User: The target is the BON domain-containing protein from Roseiarcus fermentans: MTDLGTQVANALHWNLAIPRHRVTAEEKQGLVVLQGVVELDQQKFCAEATARRVPGVVDVRNEIAVRDVNRLVGARREET

The starting antibody Fv, numbered sequentially along each chain, is: VH: QVQLQQSGAELVRPGTSVKVSCKASGYTFTSFLIEWIKQRPGQGLEWIGVILPKYGNTNYNEKFRVKATLTADKSSSTAYMQLSSLTSDDSAVYFCARAPYEYWGQGTLVTVSA VL: DIVMTQAAPSVPVTPGESVSISCRSSKSLQYSDGNAQLFWFLQRPGQSPQVLIYRVSNRYSGVPDRFSGSGSGTAFTLRISRVEAEDVGVYYCMQTTGFNLTFGSGTRLEIK

A model of the two together, with the target as the first chain:
């Protein structure tokens, strides 16, 4: 059994919907802090959902930034 | 004590919509995912989608993307699933569950009958 | 989607004996050894699913130790020793490795 932080990091790495090497996770006492830069709001949400599905995670602070060049049309108001 | 209390059974006509509720208590509603699962008689469990109430973000099984709409009301600690354009294929028991899955609602039977 | 297959639709058992229930995935559920995101559930007649096992082999609180899980990669097993009447129901495996959750088709445990 690896520690919770490693379990979350592995879950993020294995999930192909999340860009590899763009997201990191730090864990302390069940709180997971997600950091990194992704291209799509859905990728930010996918990372958070992946973490929250790992048993032992109590809460997630999602600090992932979404880079979206030329968000000229159809700017979505829905946020992760 | 964590609980997910679902709304009661629904008997509805084809072509209409239904909204199933899932009221959470005993924990911080915004901090946990709510998954929605369908179970038809004689069939197994089928994942519909997920919502994070904190922000209202959702993702759906593509099979249900048009059929189901997931929402959450933080002030009432209640998650909702709306099923649209109902057909007999939508007759099932629907569950809400909190990741990582220790807690499930009791299920809501939806019967679509002409 | 990752397809979960439970080849046996039912398994008969005599009370007090042991039984194994198998589950296979269409893709590997783990990045490295031993930590696939695989769950086991029991659904008793007329009830909601009850989670038993997470990450292949870890029991949730309150689950009797006669339930144990094993496996890796694409092949997983739930073992129930000293089966009791309350264990009757349908057992499902489920994975969260893919973003879409998928369940096995279920294996009904029946007392002979």
């Amino acid at each position: 059994m690896t520690d919770l932080g490693t379990q979350v990091a592995n879950a993020l790495h294995w999930n192909l919907a999340i860009p590899r090497h763009r997201v990191t996770a730090e864990e302390k006492q069940g709180l997971v802090v997600l950091q990194g830069v992704v291209e799509l709001d859905q990728q930010k949400f996918c990372a958070e959902a992946t973490a929250r599905r790992v048993p032992g995670v109590v809460d997630v602070r999602n600090e992932i930034a979404v880079r979206d060049v030329n968000r000229l049309v159809g700017a979505r108001r829905e946020e992760t | 004590q964590v609980q997910l209390q679902q709304s009661g059974a629904e008997l509805v006509r084809p072509g209409t919509s239904v909204k199933v509720s899932c009221k959470a208590s005993g924990y911080t509603f915004t901090s946990f995912l709510i998954e929605w699962i369908k179970q038809r008689p004689g069939q197994g469990l089928e994942w519909i989608g997920v919502i994070l109430p904190k922000y209202g973000n959702t993702n759906y099984n593509e099979k249900f993307r048009v059929k189901a709409t997931l929402t959450a009301d933080k002030s009432s600690s209640t998650a909702y699933m709306q099923l649209s354009s109902l057909t007999s294929d939508d007759s099932a028991v629907y569950f809400c569950a909190r990741a990582p899955y220790e807690y499930w609602g009791q299920g809501t039977l939806v019967t679509v009958s002409a | 989607d990752i397809v979960m297959t439970q080849a046996a639709p039912s398994v008969p058992v005599t009370p007090g004996e042991s039984v194994s229930i198998s589950c296979r995935s269409s893709k590997s559920l783990q990045y490295s050894d031993g930590n696939a995101q695989l769950f086991w559930f029991l659904q008793r007649p007329g009830q909601s699913p009850q989670v038993l096992i997470y990450r292949v082999s870890n029991r949730y609180s309150g689950v009797p130790d006669r339930f144990s899980g094993s496996g890796s990669g694409t092949a997983f097993t739930l073992r129930i020793s000293r089966v009791e009447a309350e264990d009757v129901g349908v057992y499902y495996c489920m994975q969260t490795t893919g973003f879409n959750l998928t369940f096995g088709s279920g294996t009904r445990l029946e007392i002979k």

Model: All structures and binding effects here are inferred by computation, not observed.

User: What is the expected binding outcome of heavy Phe32Arg + light Arg55Lys?

Model: Probably improved binding. In light CDR2, Lys55 keeps arginine's hydrogen bond to target Gln7 but packs less. Heavy Arg32, like the phenylalanine, only grazes the target. Light Ile2 and Lys27 gain packing on target Trp14, though neither substitution clearly explains the improvement. Both carry forward.

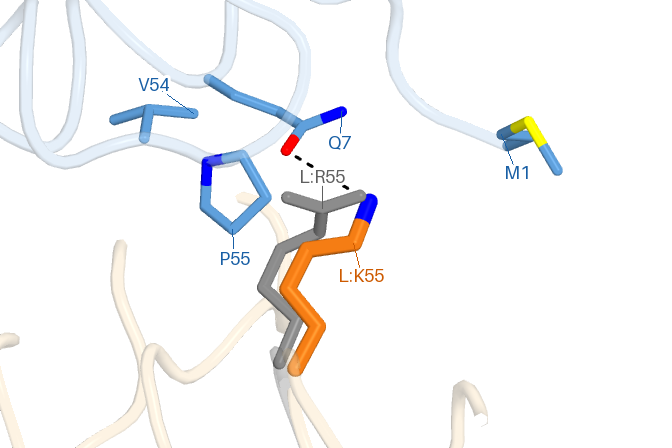
Light Arg55Lys near target Gln7, Val54 and Pro55, with the old side chain gray, the new one orange and target residues blue. These views use one predicted model apiece and draw its polar contacts as dashes; only those that persist from model to model count as bonds in the text.

User: Will the target be bound less tightly after light Lys55Trp + light Thr97Asn?

Model: No, more tightly, according to the prediction. Trp55 trades the hydrogen bond for packing on target Gln7, Val54 and Pro55, a largely nonpolar patch that plausibly suits a broad ring. In CDR3, Asn97 keeps a backbone hydrogen bond to target Asn15 but loses packing on Trp14. Credit cannot be divided, and both join the best design so far.

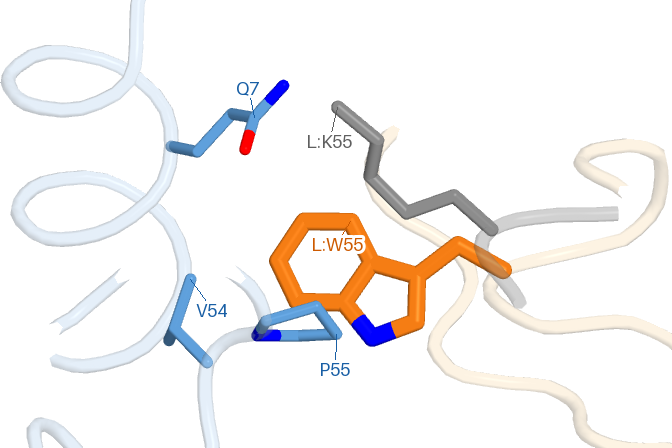
Light Lys55Trp beside target Gln7, Val54 and Pro55.

User: What happens to binding if we go with heavy Pro100Met + light Phe99Gln?

Model: Predicted binding gets much weaker, so neither stays. Light Phe99 packs against target Asn15, Ala17, Cys46, Ala49 and Arg53, whereas polar glutamine retains only Ala17. In heavy CDR3, Met100 adds target Arg53 to proline's Pro55 contact, but heavy Leu33 and Ala99 lose Arg53. Losing either the aromatic ring or proline's rigidity could matter.

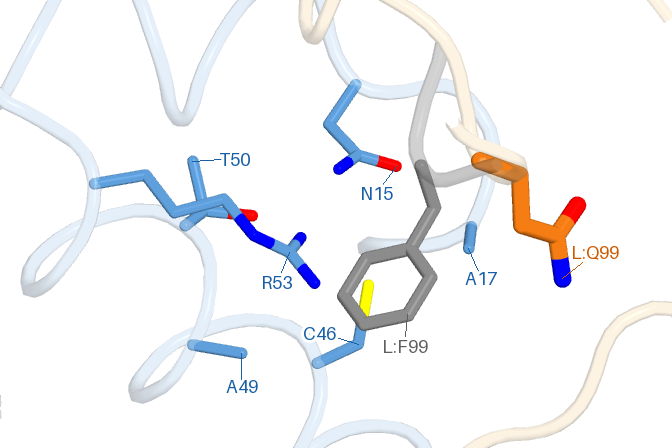
Light Phe99Gln among target Asn15, Ala17, Cys46, Ala49 and Arg53.

User: Does heavy Ser31Ile + light Phe99Tyr cost us anything in binding?

Model: No cost; modelled binding holds, and the best design so far stands. Heavy Ile31 preserves the backbone hydrogen bond to target Arg52 and adds packing on Asp59. Light Tyr99 keeps target Ala17 and exchanges phenylalanine's other contacts for packing and a hydrogen bond with Gln42. The gains may offset the losses.

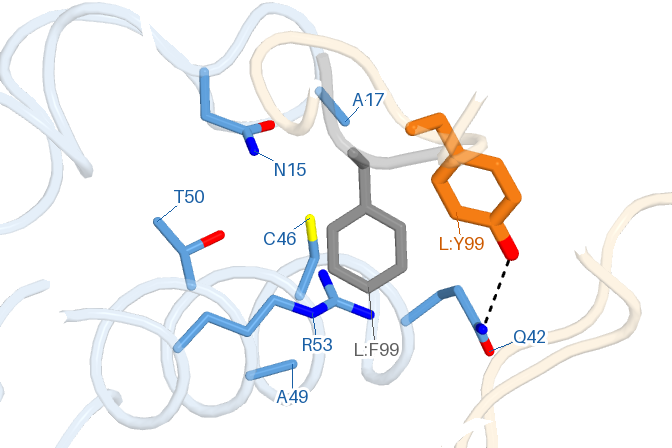
Light Phe99Tyr with target Ala17, Gln42, Cys46 and Arg53.

User: Where does heavy Glu35Arg + heavy Ala99Gly land relative to the best design so far?

Model: Far below it in the predictions, with no reliable bound arrangement, so the pair is dropped. Heavy Glu35 forms a salt bridge with target Arg53, and heavy Ala99 packs against that same residue. Arginine would presumably repel it, while glycine removes the packing methyl group.

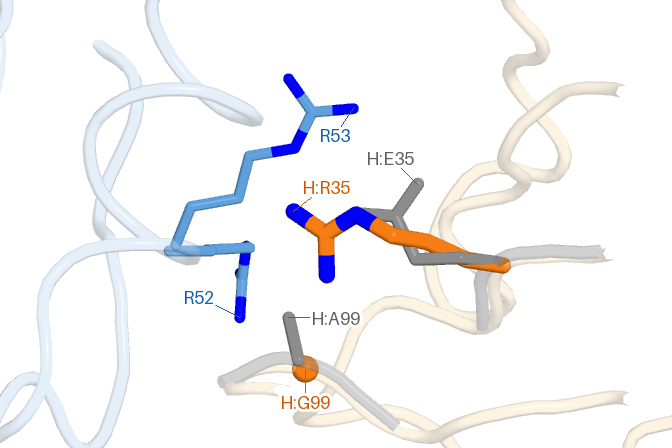
Heavy Glu35Arg + heavy Ala99Gly near target Arg52 and Arg53, laid onto the earlier design's pose.

User: Tag heavy Glu35Arg + light Tyr31Met as better, worse or a tie.

Model: Worse, by a wide computed margin, and discarded. Again the model cannot place the antibody with confidence. Light CDR1 gives up the tyrosine that rests on target Trp14, but the charge reversal facing target Arg53, shared with the previous round, is the likelier cause.

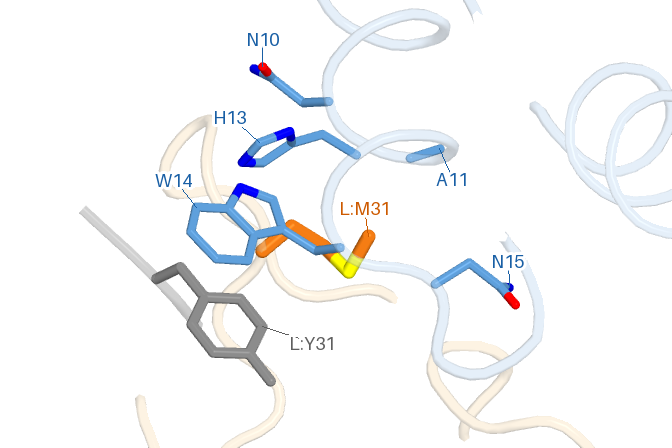
Light Tyr31Met near target Asn10 and Trp14, laid onto the earlier design's pose.

User: What should we expect from heavy Ser31Gly + heavy Asn59Tyr?

Model: Probably unchanged binding, so neither is adopted. Gly31 still bonds to target Arg52, since a backbone hydrogen bond needs no side chain. In CDR2, Tyr59 extends asparagine's packing on target Phe45 to Gln42 and Cys46. However, heavy Thr58 loses its backbone hydrogen bond to Gln42, perhaps cancelling the benefit.

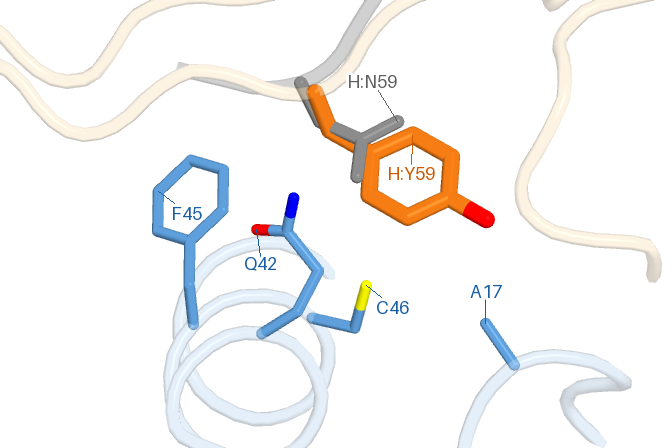
Heavy Asn59Tyr beside target Gln42, Phe45 and Cys46.

User: Is the target held less tightly after heavy Leu33Tyr + heavy Tyr101His?

Model: Yes, far less tightly in the model, which finds no dependable placement. Both are set aside. Leu33, in CDR1, lies against Ala49, Arg52 and Arg53 on a target helix, where tyrosine may be too bulky. Tyr101 only brushes target Arg53, making it the less obvious suspect, though its role is not isolated.

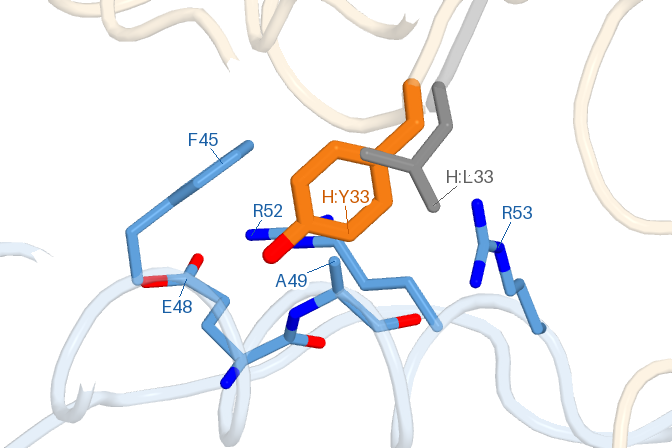
Heavy Leu33Tyr near target Ala49, Arg52 and Arg53, laid onto the earlier design's pose.

User: What happens with heavy Tyr101Asp + light Asn97Thr?

Model: Binding is predicted to weaken, so we keep neither. Despite its negative charge, heavy Asp101 makes no lasting contact with target Arg53. Light Thr97 retains the backbone bond to target Asn15 and adds one to Leu16. Heavy Leu33, Val50 and Leu52 each lose some helix packing while other contacts form, leaving the cause unclear.

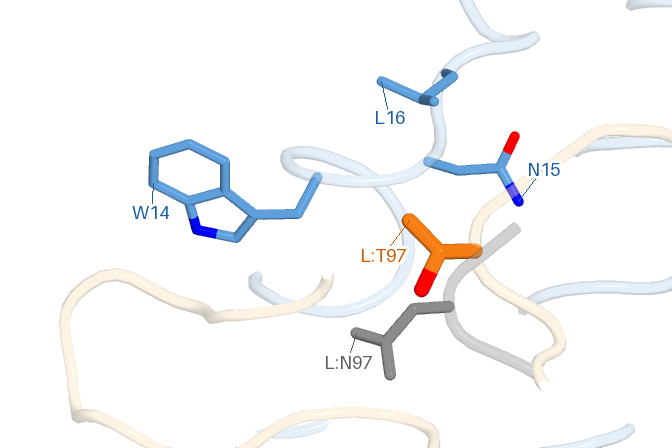
Light Asn97Thr beside target Trp14, Asn15 and Leu16.

User: Is there a binding cost to heavy Glu35Asp + light Tyr31Leu?

Model: No, computed binding holds about level, and the best design so far remains. The shorter heavy Asp35 still forms the salt bridge with target Arg53, suggesting that charge matters more than length. Light Leu31 maintains packing on target Trp14 and adds Asn10, so an aromatic ring seems optional there.

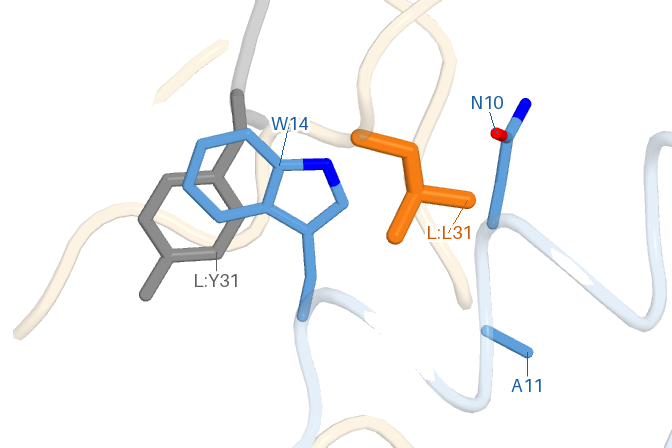
Light Tyr31Leu near target Asn10 and Trp14, with the old binder laid onto the new pose.

User: Where does heavy Ser31Ala + heavy Leu52His land?

Model: Far below the best design so far, as modelled, and it goes no further. Ala31 keeps the backbone bond to target Arg52. In CDR2, His52 stays on target Phe45 but replaces leucine's packing on Glu48 and Arg52 with a hydrogen bond to Glu48. Since heavy position 31 tolerates both larger and smaller residues in other rounds, histidine is the more probable culprit.

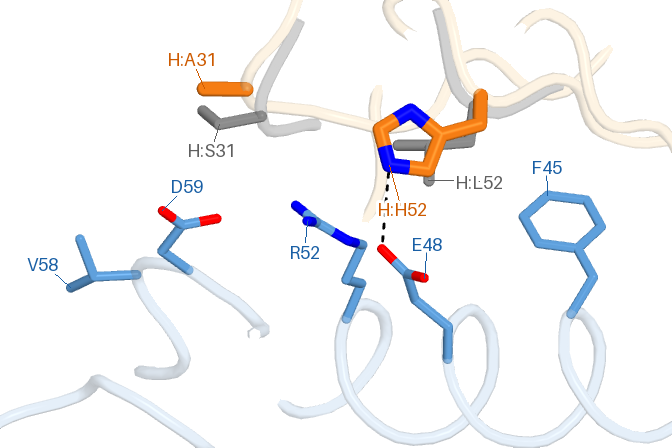
Heavy Leu52His + heavy Ser31Ala with target Phe45, Glu48, Arg52 and Asp59.

User: Better, worse or a tie for heavy Asn57Met + light Phe99Gly?

Model: Worse, the prediction says, so neither carries forward. Heavy Met57 packs on target Phe45 just as asparagine does. Light Gly99 keeps the backbone hydrogen bond to target Arg53 but loses all of phenylalanine's packing. Together with the glutamine and tyrosine variants, this suggests that an aromatic ring is useful here.

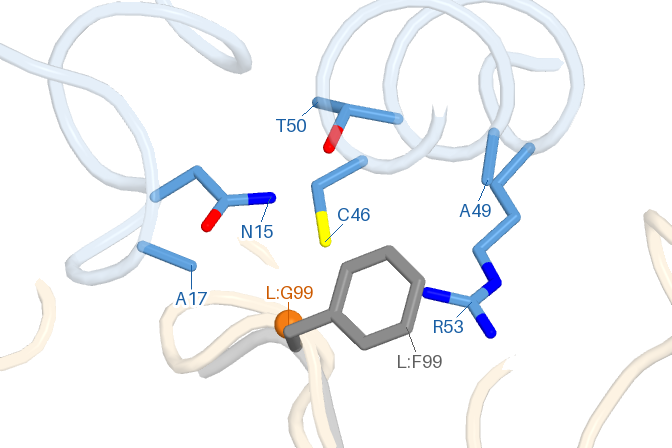
Light Phe99Gly among target Asn15, Ala17, Cys46, Ala49 and Arg53.

User: What is the likely outcome of heavy Arg32Lys + heavy Glu35Tyr?

Model: Probably much diminished binding, and the pair is dropped. Neutral Tyr35 cannot form the salt bridge with target Arg53 and merely grazes Gln42. The antibody settles differently, with Lys32 leaving target Arg52 for Asn70 and a salt bridge with Glu79. Losing the acidic anchor plausibly drives the shift.

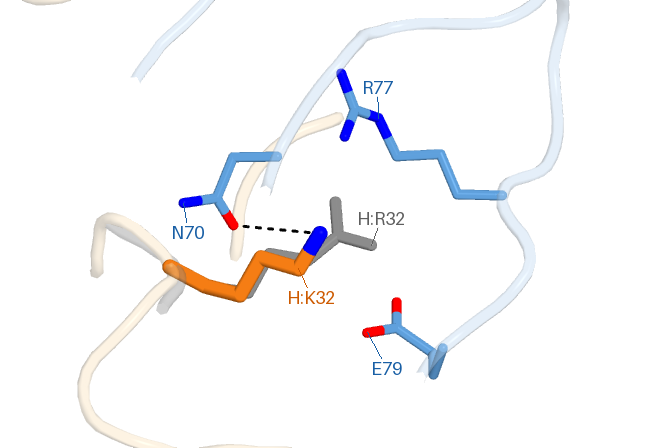
Heavy Arg32Lys near target Asn70, Arg77 and Glu79, with the old binder laid onto the new pose.

User: Will the grip on the target loosen after light Tyr54Ile + light Trp55Ser?

Model: Yes, it is predicted to loosen greatly, so both aromatics stay. Ile54, in the framework, still packs on target Pro55. Little Ser55 hardly reaches target Gln7 or Pro55 and loses Val54. Uncovering that patch probably hurts, though isoleucine may contribute too.

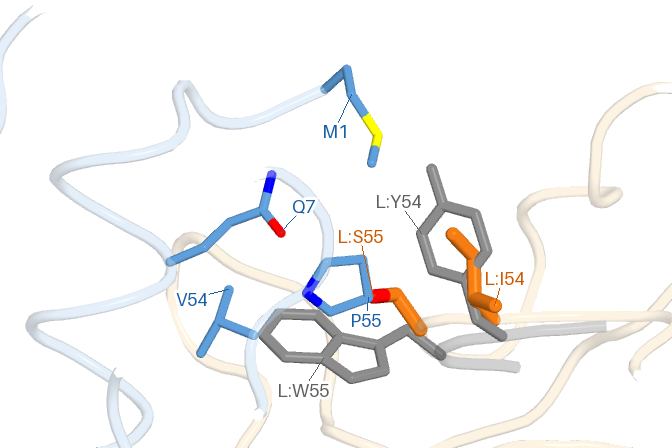
Light Trp55Ser + light Tyr54Ile beside target Gln7, Val54 and Pro55.

User: What does heavy Arg32Glu + light Tyr60Val do to binding?

Model: It gets much weaker in the model, and neither is kept. Both original residues only skim the target, yet the antibody shifts position: heavy Glu32 pairs with target Arg71, and light Val60 packs on target Leu72. The old contacts do not explain so large a loss.

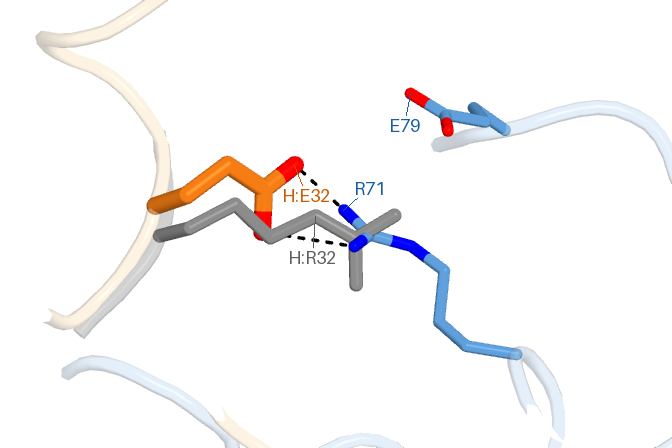
Heavy Arg32Glu near target Arg71 and Glu79, with the old binder laid onto the new pose.

User: Which design is best overall?

Model: The one from round two, carrying heavy Phe32Arg + light Arg55Trp + light Thr97Asn. It is predicted to bind far better than the start, with a confidently modelled interface: VH: QVQLQQSGAELVRPGTSVKVSCKASGYTFTSRLIEWIKQRPGQGLEWIGVILPKYGNTNYNEKFRVKATLTADKSSSTAYMQLSSLTSDDSAVYFCARAPYEYWGQGTLVTVSA VL: DIVMTQAAPSVPVTPGESVSISCRSSKSLQYSDGNAQLFWFLQRPGQSPQVLIYWVSNRYSGVPDRFSGSGSGTAFTLRISRVEAEDVGVYYCMQTNGFNLTFGSGTRLEIK

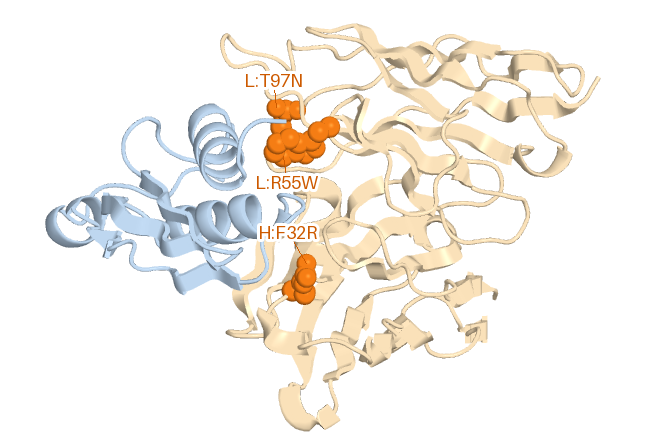
The final complex, with the target pale blue, the binder pale orange and side chains that differ from the start as orange spheres.

User: What does this target want from a binder?

Model: The predictions favor an acid, glutamate or aspartate, at heavy 35 to meet target Arg53, with leucines at heavy 33 and 52 along the helix from Phase45 to Arg53. On the light chain, they favor tryptophan at 55 over target Gln7, Val54 and Pro55, an aromatic at 99 near target Ala17, and tyrosine or leucine at 31 against target Trp14. Heavy 31 bonds through its backbone and appears permissive.

They disfavor a basic or neutral replacement at heavy 35, extra bulk at heavy 33, histidine at heavy 52, and small or nonaromatic polar residues at light 55 and 99. Heavy Arg32 also looks worth keeping, as both variants replacing it bind elsewhere in the model. Because every substitution comes with a partner, these preferences remain inferences.